The site on this DUF402 domain-containing protein posed a problem of mixed chemistry. A helix and a neighbouring strand presented aromatic and aliphatic side chains among acidic groups and a lysine, so a binder had to cover greasy surface while accommodating the charges around it. Variants of a nanobody were compared at this site, each against the best design so far, called the parent sequence. Nothing was measured experimentally; all structures and binding effects were computed predictions.

Target sequence: MSGSTDPSDNSEWRLLRVQAGERLLWLCVVNPELWTYVYIPDSGRFHLNKGVFVDYVWDGELTYVPIDVQEARDLIAARVGALPPAITSDQRRRYLSDEQLDTEVAFTHVERASRERDAKPES

Starting nanobody: QWQLVESGGGLVQAGGSLRLSCTASGFPVSTMLMGWYRQTAGNEREWVAFIFVLGGTLWADSVKGRFTISRDNAKNTVYLQMNSLKPEDTAVYYCAAFDPKTWAKSWGQGTPVTVSS

Residues are numbered sequentially along each chain, without an antibody scheme. In the starting model, CDR2 lay against target Glu33, Trp35 and Phe53, while CDR3 and nearby framework residues gathered around target Trp58.

## Candidate 1: Phe52→Gln

The change Phe52→Gln replaced a CDR2 ring that touched target Glu33, Trp35 and Phe53. The result was a predicted loss. Glutamine kept contact with Trp35 and hydrogen-bonded to the Glu33 backbone, which apparently did not repay the nonpolar contact lost with Phe53.

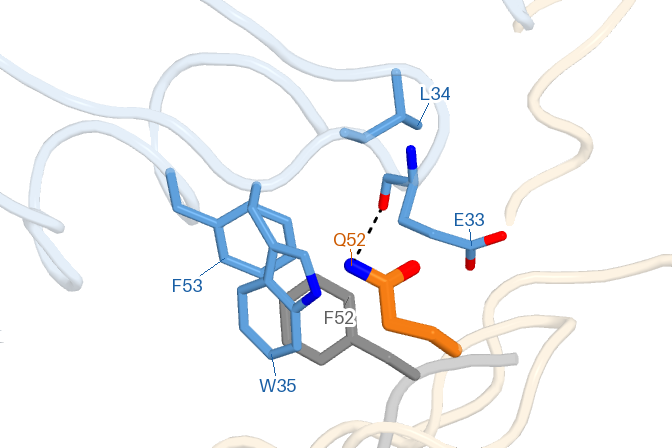
Phe52→Gln, with the old side chain gray, the new one orange, and target Glu33, Leu34, Trp35 and Phe53 blue. Here and below, any dashes link polar atoms that lie close in one sampled model; the discussion ignores those that don't recur across predictions.

## Candidate 2: Phe52→Trp

Phe52→Trp enlarged the same ring beside target Glu33, Trp35 and Phe53. This candidate underperformed severely in silico. No bound arrangement could be modelled reliably, so crowding by the indole was only a possible explanation.

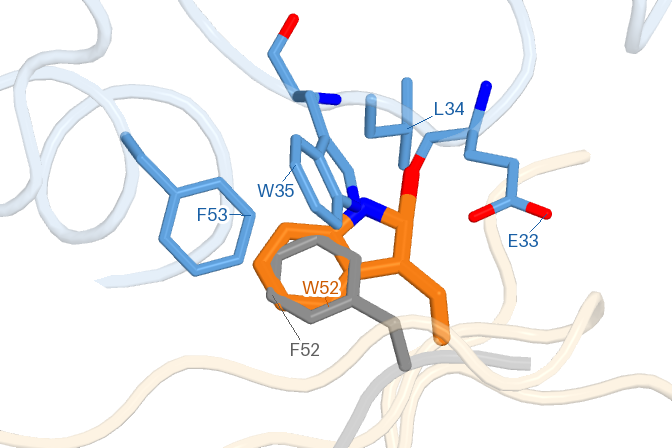
Phe52→Trp beside target Glu33, Leu34, Trp35 and Phe53.

## Candidate 3: Leu33→Ile

In CDR1, Leu33→Ile reshaped a side chain resting against target Phe53. The candidate was predicted to bind more tightly and became the parent sequence. Isoleucine retained that contact and also reached target Leu34, suggesting that branching nearer the backbone placed the same nonpolar volume more usefully.

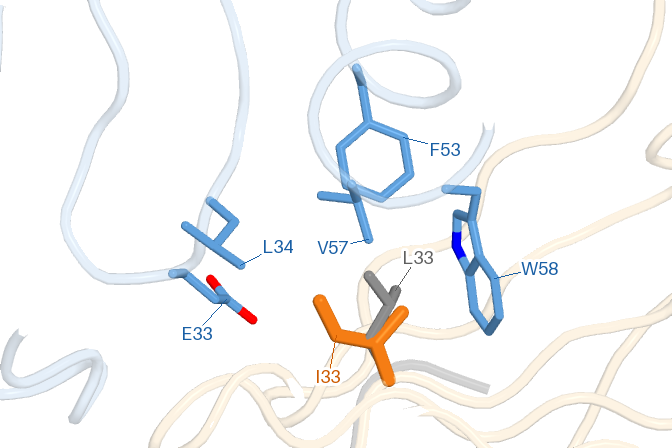
Leu33→Ile with target Leu34, Phe53, Val57 and Trp58.

## Candidate 4: Phe50→Leu

Phe50→Leu removed a CDR2 ring that bridged target Phe53 and Trp58. A large predicted loss followed. The complex was too uncertain to interpret, although leucine may have lacked the reach and flat face needed beside these aromatics.

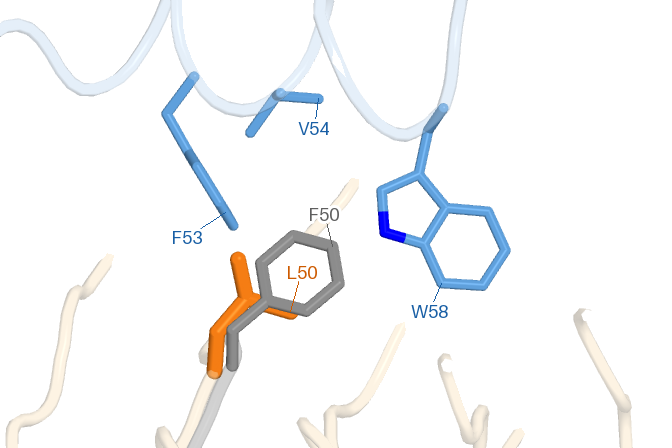
Phe50→Leu near target Phe53, Val54 and Trp58.

## Candidate 5: Phe98→Arg

In CDR3, Phe98→Arg exchanged a ring that met target Leu34, Val57 and Trp58 for a cation. Binding was predicted to be much weaker. No dependable placement of the nanobody emerged; the cost of desolvating a charge among nonpolar side chains was a plausible cause.

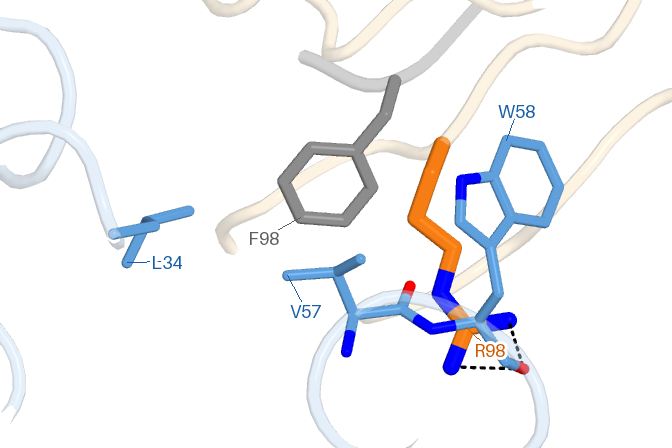
Phe98→Arg with target Leu34, Val57 and Trp58.

## Candidate 6: Phe52→Met

Phe52→Met put a flexible thioether where the ring had contacted target Glu33, Trp35 and Phe53. It outperformed the parent sequence in silico and was carried forward alongside Ile33. Methionine lay against target Leu34, Trp35 and Phe53, probably conforming to them better than a rigid ring.

Elsewhere, binder Tyr37 gained a hydrogen bond to target Asp59, binder Lys105 gained one to the target Trp58 backbone, and binder Trp103 reached target Val57, while binder Phe50 left target Trp58. The benefit may therefore have extended beyond the local fit.

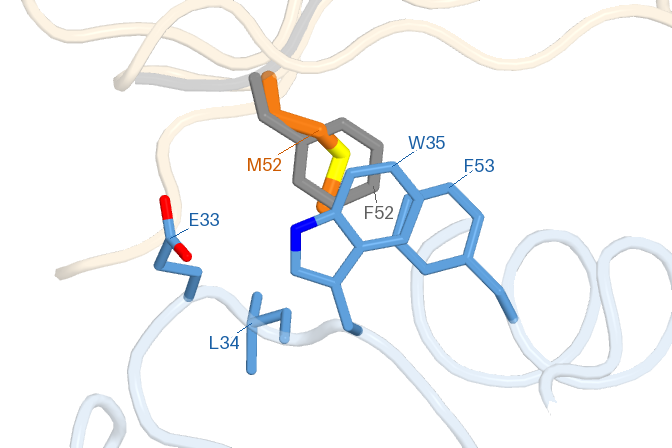
Phe52→Met among target Glu33, Leu34, Trp35 and Phe53.

## Candidate 7: Lys101→Phe

Lys101→Phe altered a CDR3 residue that only grazed target Pro7 and Asn10. The candidate was predicted to bind more weakly. Position 101 made a backbone hydrogen bond with Asn10; binder Phe50 regained target Trp58, and binder Trp103 lost target Val57. The new ring seemingly found no nonpolar partner.

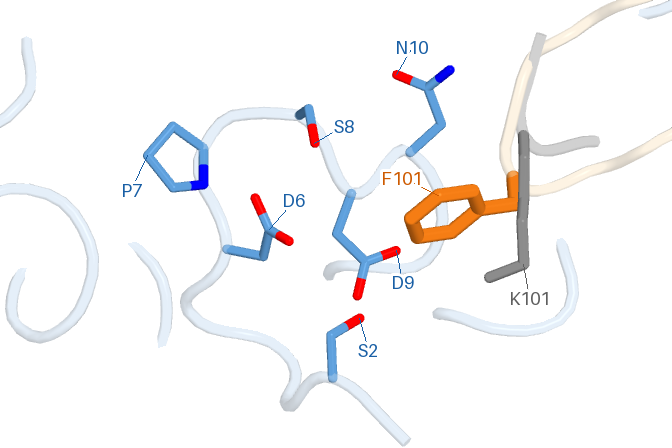
Lys101→Phe near target Asp6, Pro7, Asp9 and Asn10.

## Candidate 8: Pro100→Glu

The adjacent change, Pro100→Glu, involved a residue joined to target Asn10 by a backbone hydrogen bond. It brought a predicted loss. That bond survived, and again binder Phe50 gained target Trp58 as binder Trp103 lost target Val57. These contacts offered no clear explanation, though proline may have helped shape the loop.

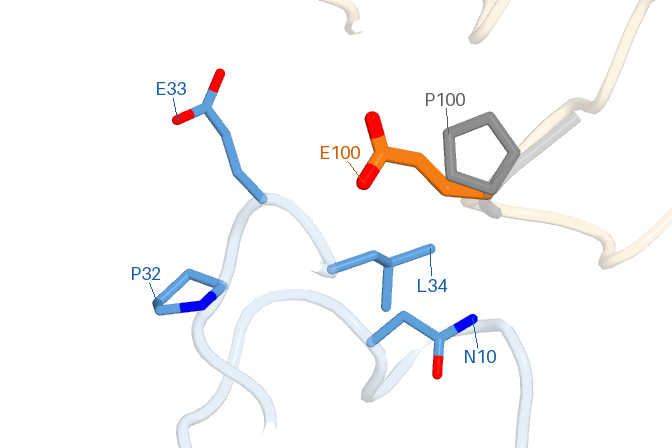
Pro100→Glu with target Asn10, Pro32, Glu33 and Leu34.

## Candidate 9: Met52→Pro

Met52→Pro replaced the chain spanning target Leu34, Trp35 and Phe53. The predicted loss was large. Only the Trp35 contact remained, and the easing of a like-charge approach between binder Glu44 and target Glu61 did not compensate. Proline was probably too short and may have distorted CDR2.

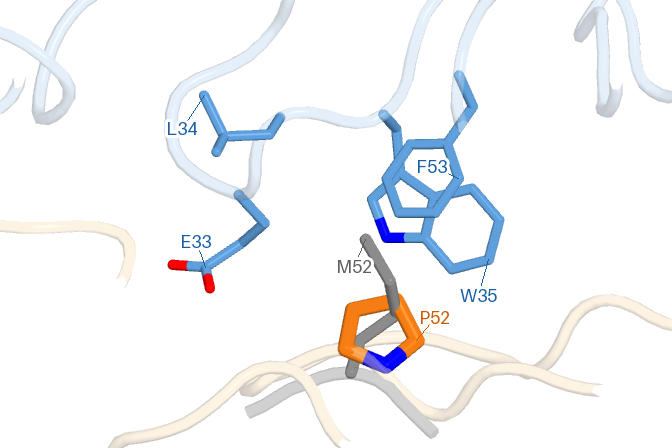
Met52→Pro beside target Glu33, Leu34, Trp35 and Phe53.

## Candidate 10: Ala96→Val

At the base of CDR3, Ala96→Val enlarged a small residue touching target Trp58. A predicted gain made this the parent sequence, with Ile33 and Met52 retained. Valine met the same tryptophan, while binder Trp103 lost target Val57. With no new partner involved, fuller packing against the indole was the likely reason.

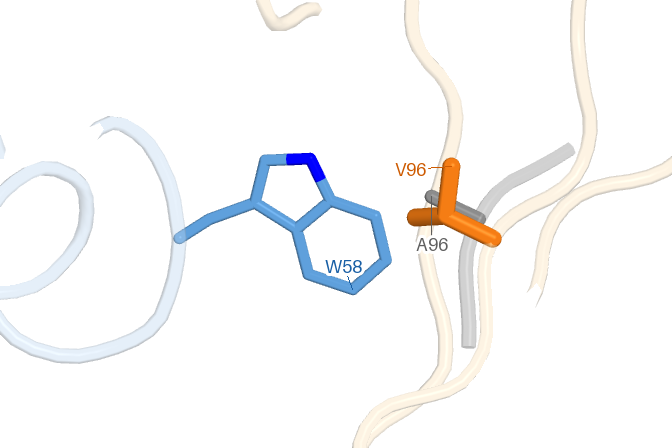
Ala96→Val next to target Trp58.

## Candidate 11: Met52→Asn

Met52→Asn shortened a side chain that now contacted target Glu33, Leu34, Trp35 and Phe53. In silico, the candidate underperformed by a wide margin. Asparagine kept Glu33 and Trp35 but lost the other two, suggesting that a small amide could not cover this nonpolar patch.

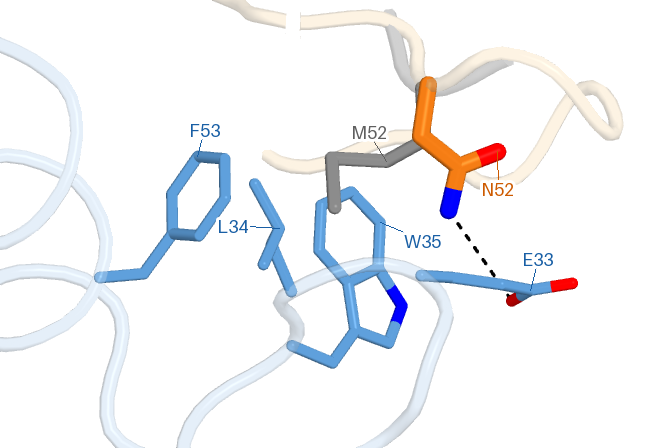
Met52→Asn with target Glu33, Leu34, Trp35 and Phe53.

## Candidate 12: Met52→Lys

Met52→Lys placed a long, charged chain where methionine had met those same target residues. It was predicted to bind far more weakly. Lysine reached Trp35 and Phe53 but formed no salt bridge with Glu33, and both it and binder Ile33 lost target Leu34. Length and flexibility were apparently insufficient without nonpolar character.

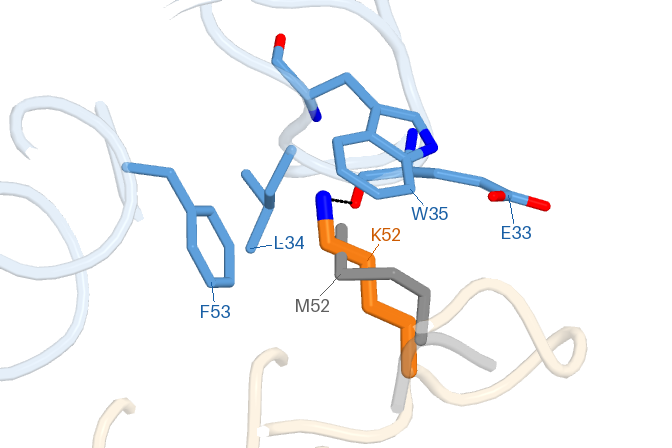
Met52→Lys among target Glu33, Leu34, Trp35 and Phe53.

## Candidate 13: Gly56→His

Gly56→His added a side chain where CDR2 had just brushed target Trp35. The outcome was a large predicted loss. Yet histidine rested on Trp35 and hydrogen-bonded to target Glu33, and binder Lys105 gained a bond to the target Val57 backbone. The contacts did not explain the result; the loop may have required a backbone conformation suited to glycine.

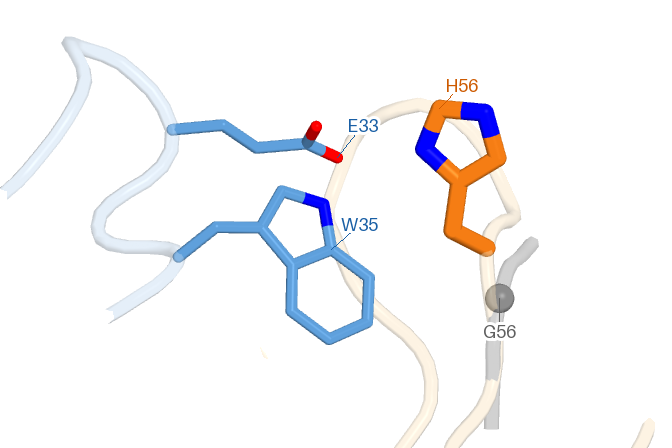
Gly56→His near target Glu33 and Trp35.

## Candidate 14: Phe98→Trp

Phe98→Trp expanded a ring then lying against target Val57 and Trp58. This candidate greatly underperformed the parent sequence in silico. Tryptophan kept both contacts, added target Leu34 and hydrogen-bonded to the Val57 backbone. However, binder Ile33 lost Leu34 and binder Phe50 lost target Phe53, as though the larger ring had displaced its neighbours.

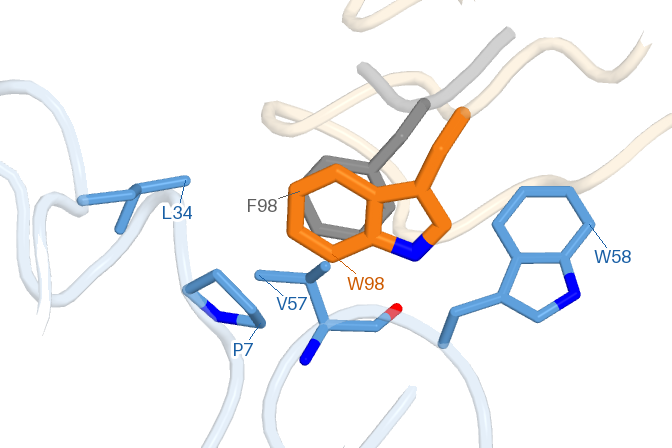
Phe98→Trp with target Pro7, Leu34, Val57 and Trp58.

## Candidate 15: Trp103→Leu

Trp103→Leu removed the CDR3 indole that leaned on target Tyr56. Much weaker binding was predicted. Leucine lost the tyrosine and made only glancing contact with target Asn10, probably because it lacked the indole's reach and broad face.

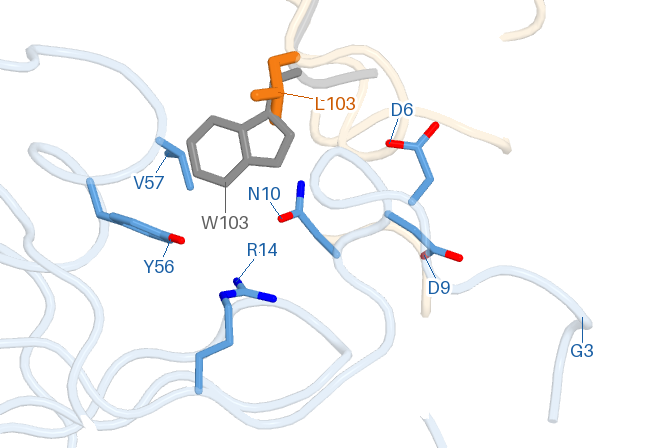
Trp103→Leu near target Asn10, Arg14, Tyr56 and Val57.

## Candidate 16: Phe98→His

Phe98→His substituted a smaller, more polar ring for the one touching target Val57 and Trp58. The change gave a predicted loss. Histidine kept both partners, binder Phe50 and Trp103 regained target Trp58 and Val57 respectively, and binder Lys105 shifted its hydrogen bond from the Trp58 backbone to that of Val57. Imidazole presumably preserved the shape of the contact with less hydrophobic benefit.

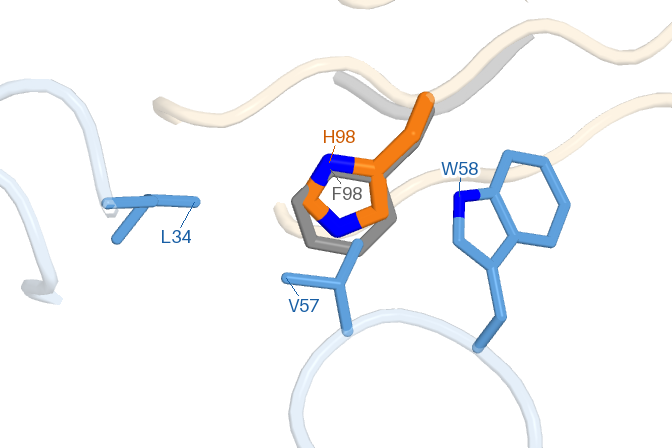
Phe98→His beside target Leu34, Val57 and Trp58.

## What the target wanted

The best design was candidate 10, which combined Leu33→Ile, Phe52→Met and Ala96→Val. It was predicted to bind far more tightly than the starting nanobody, and its interface was modelled with confidence.

Final sequence: QWQLVESGGGLVQAGGSLRLSCTASGFPVSTMIMGWYRQTAGNEREWVAFIMVLGGTLWADSVKGRFTISRDNAKNTVYLQMNSLKPEDTAVYYCVAFDPKTWAKSWGQGTPVTVSS

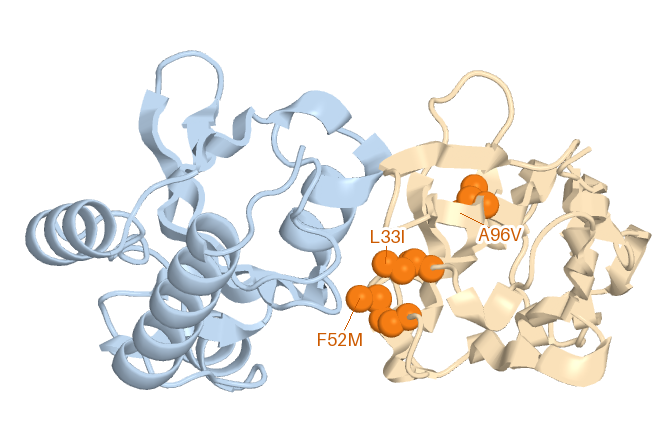
The final complex, with the target pale blue, the binder pale orange and the side chains that differ from the start as orange spheres.

The predictions favored close nonpolar coverage of two adjoining patches. Target Leu34, Trp35 and Phe53 were best served by a branched isoleucine at binder position 33, an aromatic ring at 50 and a flexible, uncharged methionine at 52. Target Tyr56, Val57 and Trp58 favored valine at binder position 96, phenylalanine at 98 and tryptophan at 103. Binder Tyr37, Lys105 and Trp107 also surrounded target Trp58, although they were never varied.

The predictions also favored retaining binder Gly56, Pro100 and Lys101. They disfavored polar or charged residues and the bulk of tryptophan at 52 and 98, proline at 52, and leucine in place of the rings at 50 and 103. In these models, an added hydrogen bond did not make up for a poorer nonpolar fit.